# Exploring nanobody replacements against PuuR

The target is the HTH-type transcriptional regulator PuuR from Escherichia coli.

Target sequence: MSDEGLAPGKRLSEIRQQQGLSQRRAAELSGLTHSAISTIEQDKVSPAISTLQKLLKVYGLSLSEFFSEPEKPDEPQVVINQDDLIEMGSQGVSMKLVHNGNPNRTLAMIFETYQPGTTTGERIKHQGEEIGTVLEGEIVLTINGQDYHLVAGQSYAINTGIPHSFSNTSAGICRIISAHTPTTF

Starting nanobody, numbered sequentially rather than by an antibody scheme: QVQLVESGGGLVQPGGSLRLSCVASGFSSGKYELIAMGWFRQAPGKEREGLSLINFPGGGKTSYSDSVKGRFTISRDNAKNTVYLQMNSLKPEDTAVYYCVAFMRVDTTINQYWGQGTQVTVSS

Co-folded model of the target and the binder:
Amino acid sequence: MSDEGLAPGKRLSEIRQQQGLSQRRAAELSGLTHSAISTIEQDKVSPAISTLQKLLKVYGLSLSEFFSEPEKPDEPQVVINQDDLIEMGSQGVSMKLVHNGNPNRTLAMIFETYQPGTTTGERIKHQGEEIGTVLEGEIVLTINGQDYHLVAGQSYAINTGIPHSFSNTSAGICRIISAHTPTTF
Amino acid sequence: QVQLVESGGGLVQPGGSLRLSCVASGFSSGKYELIAMGWFRQAPGKEREGLSLINFPGGGKTSYSDSVKGRFTISRDNAKNTVYLQMNSLKPEDTAVYYCVAFMRVDTTINQYWGQGTQVTVSS
């Protein structure tokens, strides 16, 4: 019996959506056009194997993984070890994301480490909320020009749509655990 | 334009002392607020290391890295927008370029500004 994997469009669309990507964004990342992705996802064309590989590379899959029968539906990881955290930060500000493998999660938790003398600079996020607690050291939280000096054991809650920044104006490390919604990962 | 000018570096023998100073200038009153000043250093081939900072609002809270606590003392003169670093019991390991840093609020944001650095050399 020959393999009937000639209509992959629905599965490709599901994978793309699970990763939170629009067709336009997937096109940008894969080097394909938006219309090509739309046409492929509708099964109006059978893509060349090289075209399919370009798209699957964006989604982190090989051809063999894509054509293998999936195991039973993935269950979210319940226990997330320190080695599983995803580093998103840059020099002087480490931001380690807690991610359980669920692409539809609505919460993000981040372990934040601020080296002495670092600042995030001004941030404005789309509408959202952030709460956090200082676990070690101290930090200056600036919201719309108003400073709040926090030390270990203190917590904050902010509207991330308002200009804000975090600055470690001390010579020690500052460690914060924070939770954010909605996710922008 | 905000400027930080360090002075007081030089050559000193092990066990000796130096006093660094840093003056912040070049900012319009009313648009800038000095939040903190302090000192970092960078030895050849090493990462930049925070040493000590002092806050300017309030009572002048100080902080020190473990590598210099007990040997270095930070102080300030608010009227002159100046910070000082008294460095005692200097060791060859303290040889580095010492940078002044300032944190200033500009509108709604705290920005950092750096001096050009002053060389400190500890050798016999």

All structures and changes in binding described here come from prediction, not measurement.

## Asn55Thr, Arg105His, Ile110Tyr and Gln112Thr

The starting nanobody, our first parent, has no reliable placement on PuuR, so its residues have no assignable contacts. What happens with Asn55Thr in its CDR2 loop and Arg105His, Ile110Tyr and Gln112Thr in CDR3?

Predicted binding stays just as poor. The candidate finds no definite site either, and the parent is kept.

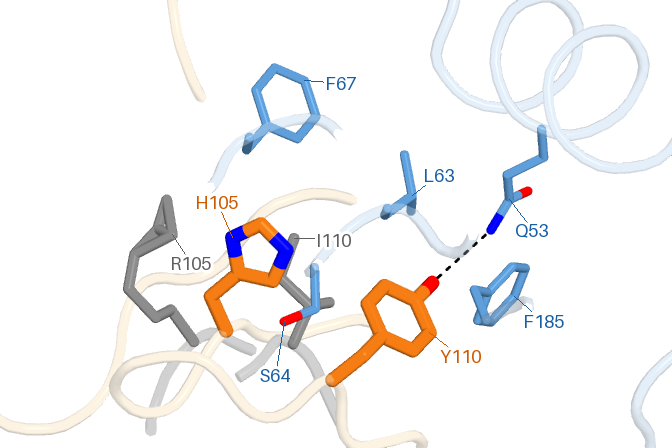
Ile110Tyr and Arg105His (old side chains gray, new orange) with target Gln53, Leu63 and Phe67 (blue), the parent overlaid on the new pose. Here and below, any dashes link polar atoms that lie close in one sampled model; some don't hold up in repeat predictions, and the text doesn't count them.

## Ala36Ser, Leu53His and Ile110Lys

Does it help to make all three binding loops more polar, with Ala36Ser in CDR1, Leu53His in CDR2 and Ile110Lys in CDR3?

This candidate comes out level with the parent in the prediction. Its position remains uncertain, and the replacements are dropped.

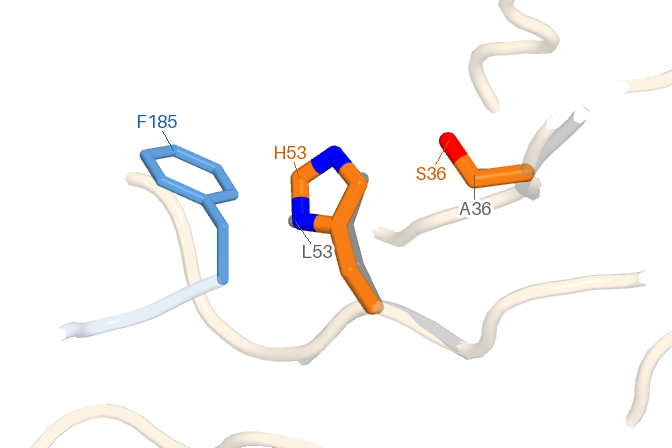
Leu53His and Ala36Ser with target Phe185, the parent overlaid on the new pose.

## Arg105Asn, Thr108Asn and Gln112Thr

Arg105Asn removes a positive charge from CDR3, while Thr108Asn and Gln112Thr reshape two of its polar side chains. How does the design respond?

It does no better in silico. No dependable interface emerges, so the parent stays.

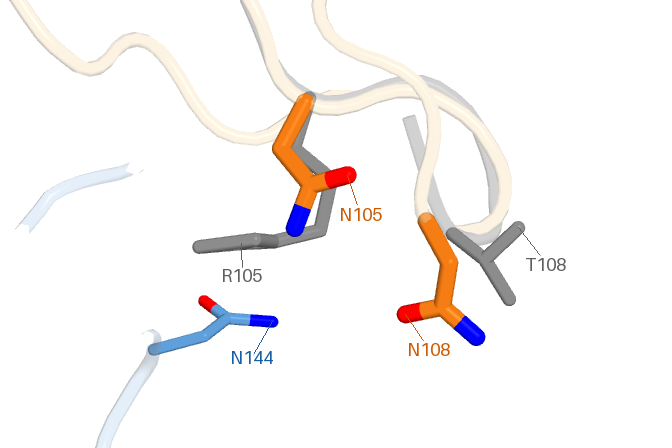
Thr108Asn and Arg105Asn with target Asn144, the parent superimposed on the candidate.

## Ser29Glu, Glu33Arg, Asn55Asp and Ile110Val

What if Ser29Glu and Glu33Arg rearrange the charges of CDR1, Asn55Asp adds an acid to CDR2, and Ile110Val shortens a CDR3 side chain?

Computed binding is as poor as before. The new charge pattern fails to settle the nanobody anywhere and is discarded.

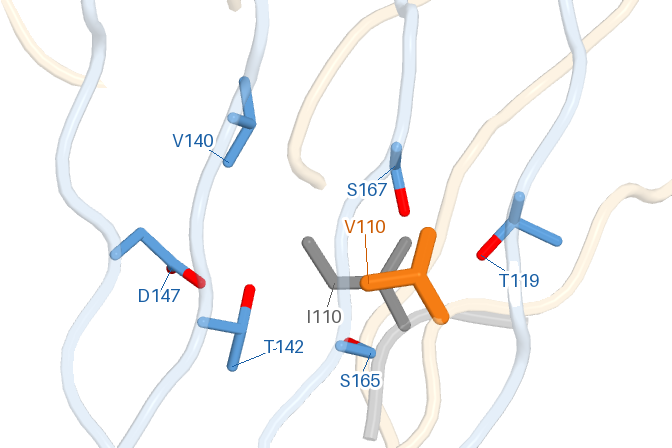
Ile110Val with target Thr119, Thr142, Ser165 and Ser167.

## Asn55Ser, Met104Leu and Ile110Val

Asn55Ser in CDR2, with Met104Leu and Ile110Val in CDR3, keeps each position's chemical character. Do these gentler changes matter?

The set is computed to be neutral. The model still cannot place the binder with assurance, and nothing carries forward.

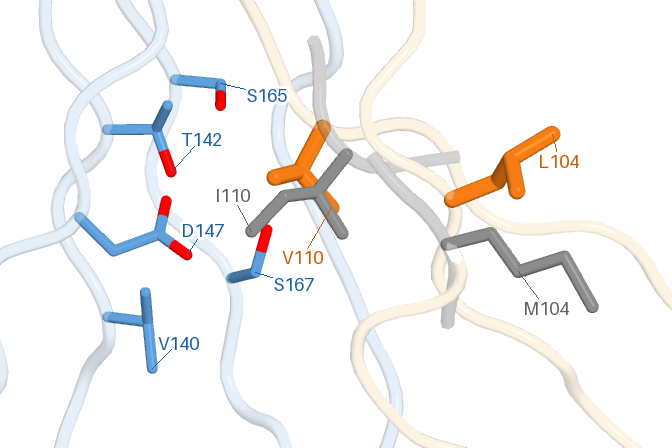
Ile110Val and Met104Leu with target Val140, Thr142 and Ser167.

## Phe103Asp, Arg105Lys and Gln112Asn

Within CDR3, Phe103Asp trades an aromatic ring for an acid, alongside the conservative Arg105Lys and Gln112Asn. Which way does the prediction move?

It stays where it is. Neither design has trustworthy contacts to compare, and the parent remains.

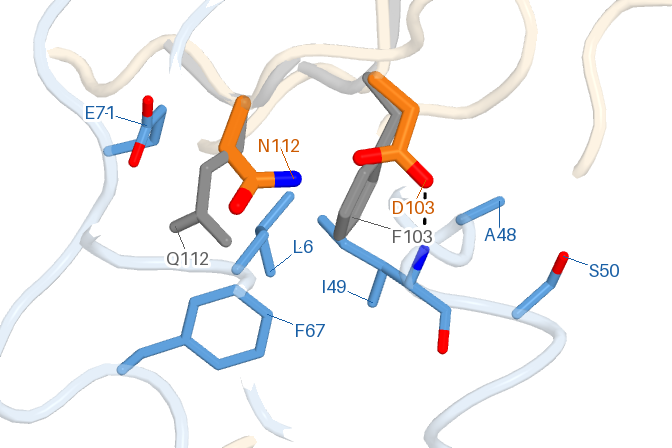
Phe103Asp and Gln112Asn with target Leu6, Ile49 and Phe67, the parent overlaid on the new pose.

## Phe103Ser, Arg105Tyr and Thr108Gln

What comes of shifting an aromatic ring along CDR3 through Phe103Ser and Arg105Tyr, while Thr108Gln lengthens a polar side chain?

The candidate ties with the parent in silico. It too lacks a convincing binding mode and is set aside.

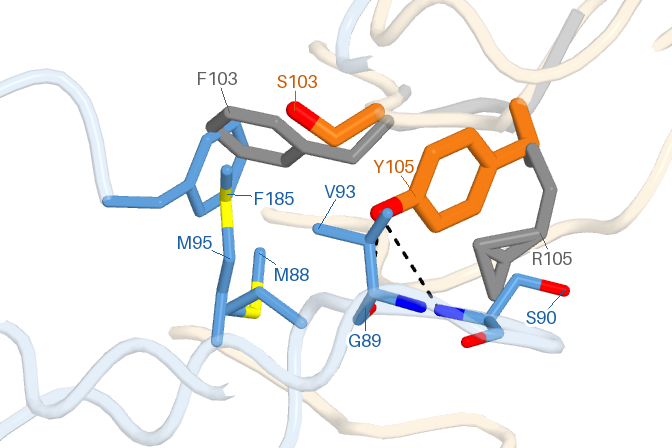
Arg105Tyr and Phe103Ser with target Met88, Val93 and Met95, the parent superimposed.

## Asn55His, Phe103Ser and Arg105Thr

Phe103Ser and Arg105Thr replace two large CDR3 side chains with small hydroxyl-bearing ones, and Asn55His puts a ring into CDR2. What is the effect?

Predicted binding is neither stronger nor weaker. The placement stays doubtful, and the parent is retained.

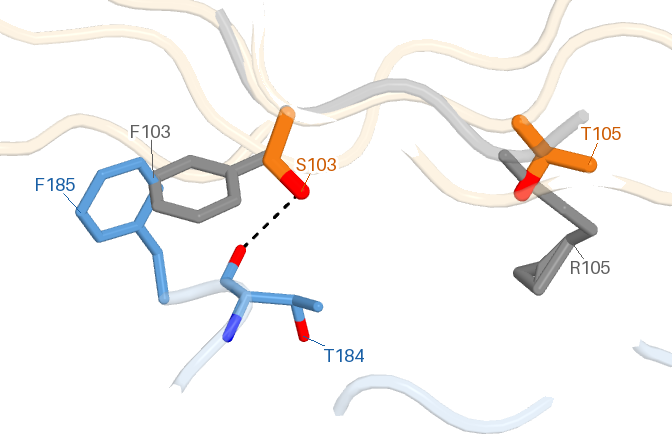
Phe103Ser and Arg105Thr with target Thr184 and Phe185, the parent superimposed.

## Asp107Thr, Thr108His and Ile110Tyr

How does CDR3 fare when Asp107Thr removes a negative charge and Thr108His and Ile110Tyr add two rings?

The prediction rates it as poorly as the parent. The extra bulk yields no well-defined interface and is not kept.

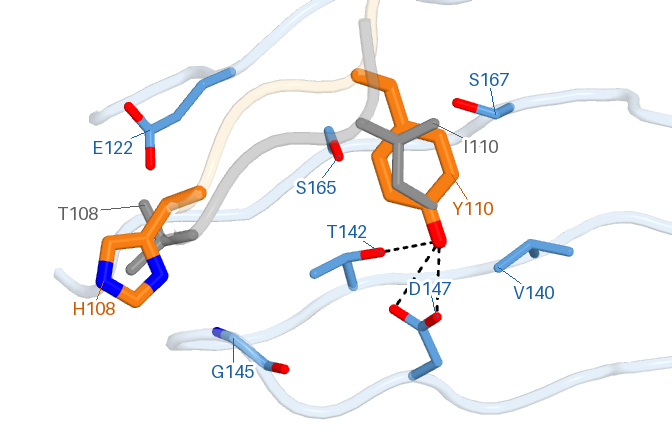
Ile110Tyr and Thr108His with target Glu122, Thr142 and Ser165.

## Asn55Ser, Ile110Ser and Gln112Tyr

Asn55Ser in CDR2 and Ile110Ser and Gln112Tyr in CDR3 each introduce a hydroxyl group. Does that change anything?

No gain or loss is computed. Hydroxyls can donate and accept hydrogen bonds, but no partners can be assigned here, so the parent stands.

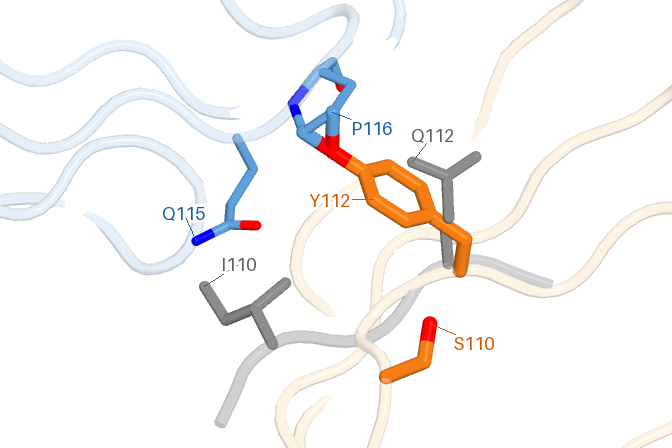
Gln112Tyr and Ile110Ser with target Gln115 and Pro116, the parent overlaid on the new pose.

## Lys61Leu, Phe103His, Ile110Gln and Gln112Ser

What if CDR2 loses a charge through Lys61Leu, while CDR3 takes the polar replacements Phe103His, Ile110Gln and Gln112Ser?

The two designs come out even in the prediction. With its location on PuuR unresolved, this candidate is dropped.

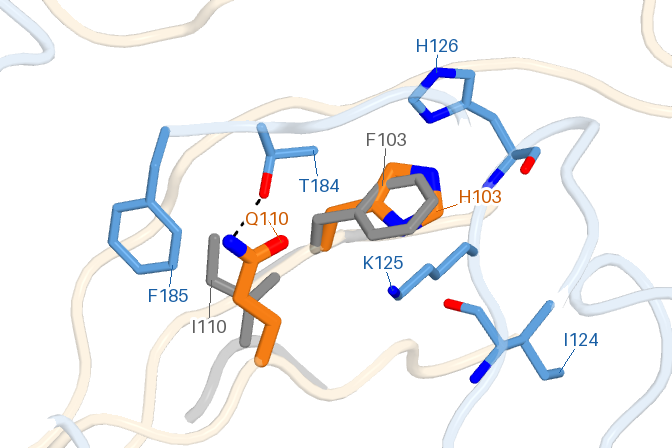
Phe103His and Ile110Gln with target Ile124, Lys125 and His126, the parent superimposed.

## Phe103Leu, Asp107Gly, Thr109Val and Ile110Val

Phe103Leu, Thr109Val and Ile110Val put branched aliphatic side chains along CDR3, and Asp107Gly removes an acid. How does this loop compare?

Modelled binding remains equally poor. There are no credible contacts to interpret, and the parent is unchanged.

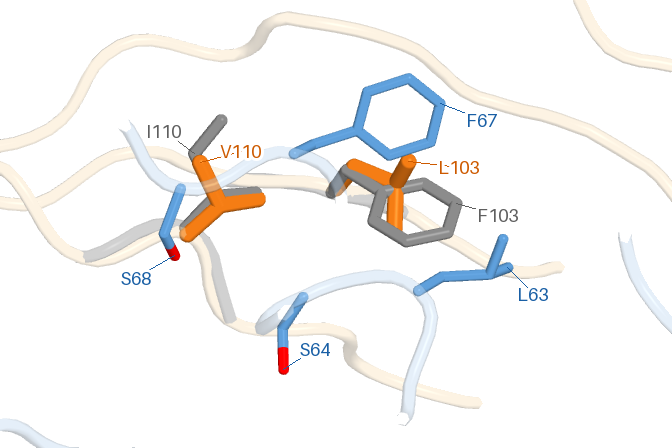
Ile110Val and Phe103Leu with target Leu63, Ser64 and Phe67, the parent superimposed.

## Asp107Gly, Thr108Ser and Ile110Val

Asp107Gly, Thr108Ser and Ile110Val each shrink a CDR3 residue that has no established contact in the parent. What does trimming all three do?

The candidate comes out far ahead in the prediction and becomes the parent. The nanobody now has a defined site: Ser108 rests against target Pro163 and hydrogen-bonds through its backbone to target Ser165. Val110 sits on target Ser167, and Gly107 grazes target Thr142 and Gly145.

A slimmer, more flexible loop may lie closer to PuuR's strands, and losing Asp107 may ease repulsion from target Asp147. No single replacement earns the credit. Gly107 and Val110 are also in the preceding candidate, which keeps Thr108 but differs at positions 103 and 109 too.

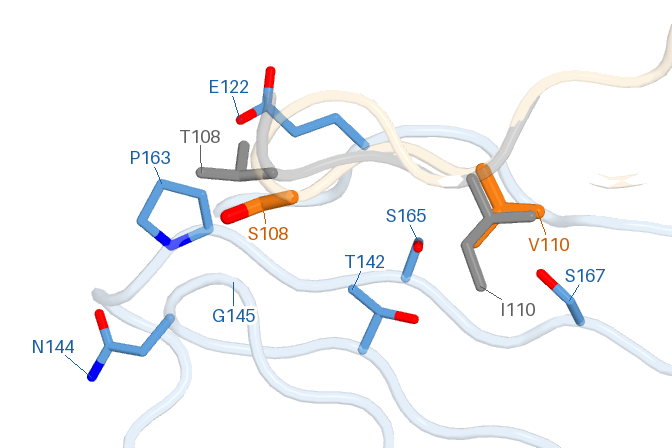
Thr108Ser and Ile110Val with target Pro163, Ser165 and Ser167.

## Lys61Arg, Phe103Leu and Val110Pro

In the new parent, Lys61 of CDR2 forms a salt bridge with target Glu138, Phe103 lies against target Gly117 and Thr169, and Val110 meets target Ser167. What follows from Lys61Arg, Phe103Leu and Val110Pro?

Predicted binding is far weaker, and the parent stays. The defined placement disappears. Proline restricts the backbone and lacks an amide hydrogen, so it may distort CDR3, though this candidate cannot separate the three replacements.

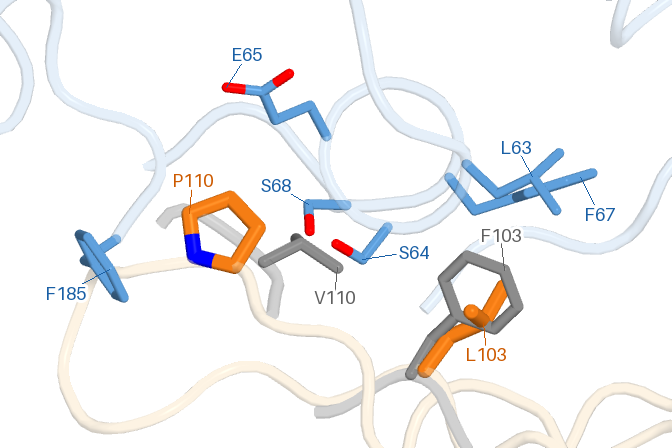
Val110Pro and Phe103Leu with target Leu63, Phe67 and Phe185, the parent overlaid on the new pose.

## Pro57Val, Gly58Asp, Lys61Arg and Gln112Arg

In CDR2, Pro57 only brushes target His149, Gly58 has no consistent partner, and Lys61 pairs with target Glu138. In CDR3, Gln112 touches target Thr119 and hydrogen-bonds to the backbone of target Gly117. How do Pro57Val, Gly58Asp, Lys61Arg and Gln112Arg perform?

This candidate outperforms the parent by a wide margin in silico, and all four replacements carry forward. Val57 presses against target Asp147 and His149, and Asp58 lightly touches that histidine. Arg61 keeps the salt bridge while reaching target His149 and Val151. Arg112 retains the backbone hydrogen bond but not the contact with target Thr119. The binder's unchanged Asn55 gains a hydrogen bond to target His149 and loses one to the backbone of target Thr169.

Broader CDR2 contact along the strand bearing target His149 plausibly explains the gain, although no replacement is tested alone.

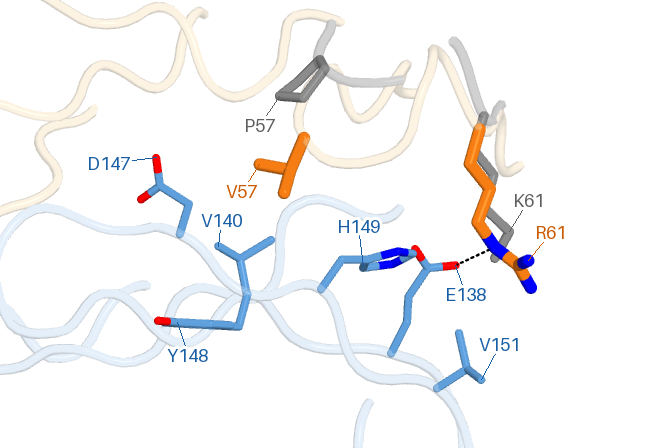
Lys61Arg and Pro57Val with target Glu138, Asp147, His149 and Val151.

## Ile35Lys, Thr109Tyr and Val110Gln

Three binder residues make only glancing contacts: Ile35 of CDR1 with target Val140, Asp147 and Thr169; Thr109 with target Glu122 and Ser165; and Val110 with target Thr119, Thr142, Ser165 and Ser167. What do the longer side chains of Ile35Lys, Thr109Tyr and Val110Gln bring?

The combination is computed to be strongly unfavorable and is rejected. The nanobody can no longer be placed reliably. Light contact need not mean spare room: these side chains may crowd the interface or bury polar groups without partners.

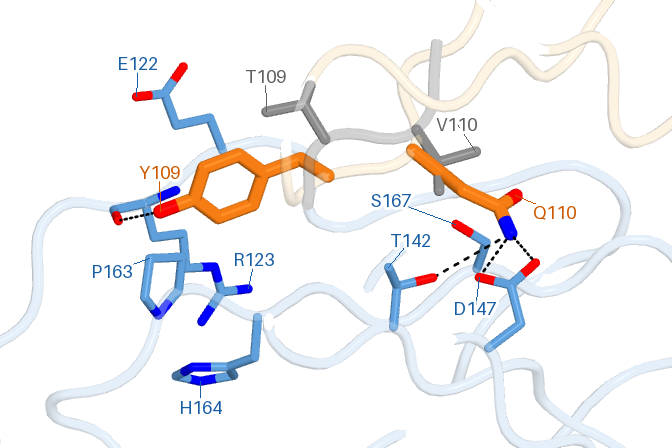
Val110Gln and Thr109Tyr with target Glu122, Thr142, Pro163 and Ser167.

## Ser28Asp, Glu33Pro and Ile35Leu

In CDR1, Ser28 makes no lasting contact, Glu33 skims target Asp147, and Ile35 skims target Val140, Asp147 and Thr169. Where do Ser28Asp, Glu33Pro and Ile35Leu leave the design?

Predicted binding is slightly stronger, making this the new parent. Leu35 settles against target Asp147, while Asp28 and Pro33 have no regular partners. In CDR3, Ser108 gains a hydrogen bond to target Glu122, and Thr109 now leans on that glutamate. In exchange, Ser108 loses a hydrogen bond to the backbone of target Pro163, and Arg61 loses its packing against target His149.

Leucine's shape may fit better, or removing Glu33 may relieve repulsion from target Asp147; the small gain could reflect either.

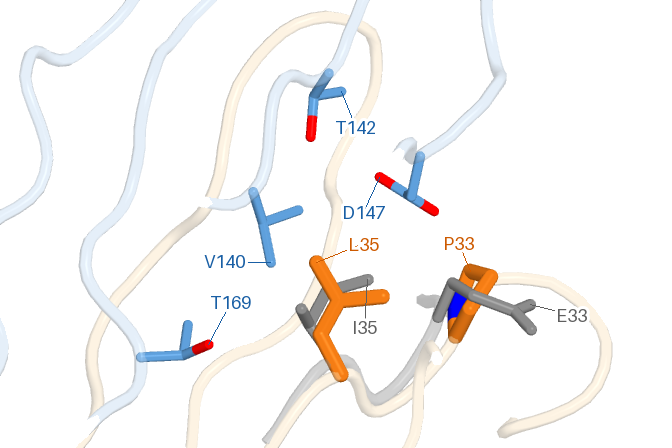
Ile35Leu and Glu33Pro with target Val140, Asp147 and Thr169.

## Arg61Tyr, Phe103Asn, Arg105Asp and Thr109Tyr

The binder's Arg105 lies across target Thr142, Gly145 and Asp147, hydrogen-bonding to the glycine's backbone and forming a salt bridge with the aspartate. Phe103 covers target Gly117 and Thr169, Thr109 meets target Glu122, and Arg61 lightly contacts target Glu138, His149 and Val151. What results from Arg61Tyr, Phe103Asn, Arg105Asp and Thr109Tyr?

The candidate falls far behind in the prediction, so the parent is kept. No dependable interface survives. Placing Asp105 opposite target Asp147 probably turns attraction into repulsion, but the other replacements may contribute, including Tyr109, which appears in an earlier large loss.

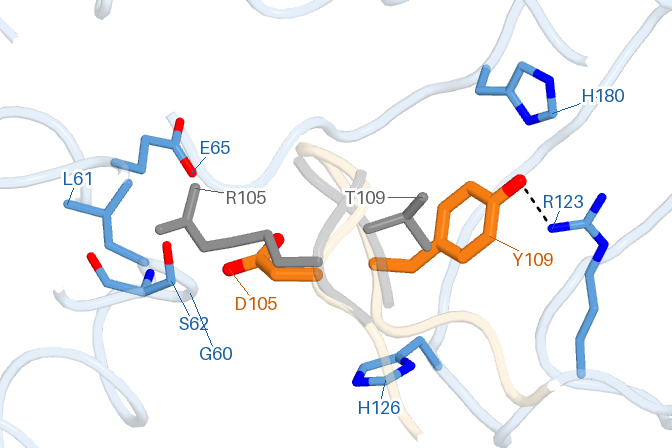
Arg105Asp and Thr109Tyr with target Glu65, Arg123 and His126, the parent superimposed.

## Phe103Leu, Met104Leu and Arg112Gln

In CDR3, Phe103 rests on target Gly117 and Thr169, Met104 has no persistent contact, and Arg112 hydrogen-bonds to the backbone of target Gly117. What happens with Phe103Leu, Met104Leu and the reversion Arg112Gln?

Predicted binding is about the same, and the parent stays. Leu103 keeps both contacts and adds target Thr119, Gln112 makes the same backbone bond, and Leu104 remains unengaged. In CDR2, Asn55 switches its hydrogen bond from target His149 to the backbone of target Thr169. Val57 loses its packing against target Asp147 and His149, while Arg61 gains packing and a hydrogen bond with that histidine.

These shifts may cancel out. Since Leu103 is tolerated here and Arg61 is already in the parent, Val110Pro becomes the likeliest cause of the earlier loss involving all three.

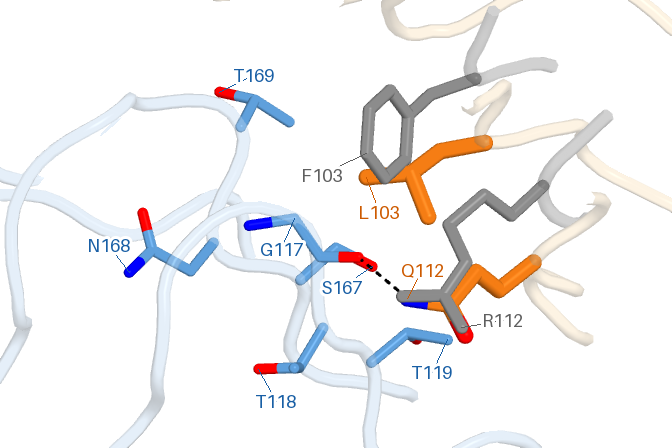
Phe103Leu and Arg112Gln with target Gly117, Thr119 and Thr169.

## What PuuR wants from a binder

The best design overall carries Ser28Asp, Glu33Pro, Ile35Leu, Pro57Val, Gly58Asp, Lys61Arg, Asp107Gly, Thr108Ser, Ile110Val and Gln112Arg. Its predicted binding is far stronger than the starting nanobody's, and its interface is modelled with confidence.

Final sequence: QVQLVESGGGLVQPGGSLRLSCVASGFDSGKYPLLAMGWFRQAPGKEREGLSLINFVDGGRTSYSDSVKGRFTISRDNAKNTVYLQMNSLKPEDTAVYYCVAFMRVGSTVNRYWGQGTQVTVSS

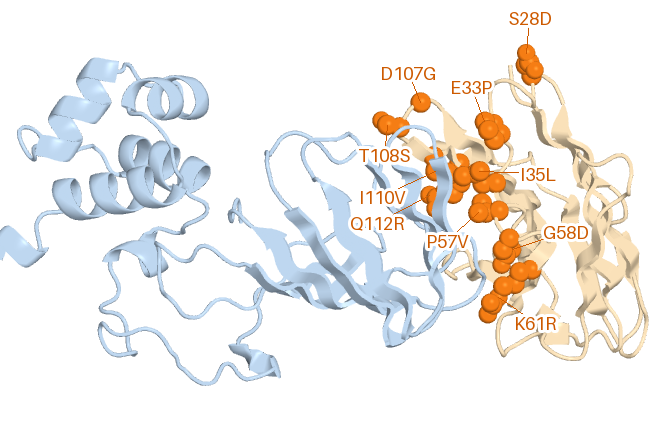
The whole final complex, with PuuR pale blue, the nanobody pale orange and side chains that differ from the start as orange spheres.

The predictions favor a compact CDR3, with Gly107, Ser108 and Val110 as a set and threonine at 109, lying along target Glu122, Pro163, Ser165 and Ser167. They also favor keeping the positive Arg105 opposite target Asp147. Position 103 accepts hydrophobic phenylalanine or leucine against target Gly117 and Thr169, and position 112 accepts arginine or glutamine as a hydrogen-bond donor to that glycine's backbone.

In CDR2, the favored combination surrounds target His149 with the hydrogen-bonding Asn55 and Asp58 and the nonpolar Val57. It includes Arg61, although that residue's salt bridge does not persist in the final model. Nonpolar binder residues add packing: Leu35 on target Asp147, Ala36 and Leu53 on target Thr169, and framework Phe40 on target Pro116. Framework Ser63 hydrogen-bonds to the backbone of target Ala171.

The predictions disfavor combinations containing proline or glutamine at binder position 110, tyrosine at 109, lysine at 35, or aspartate at 105 with Tyr61 and Asn103. Because these replacements arrive in groups, each individual warning is an inference.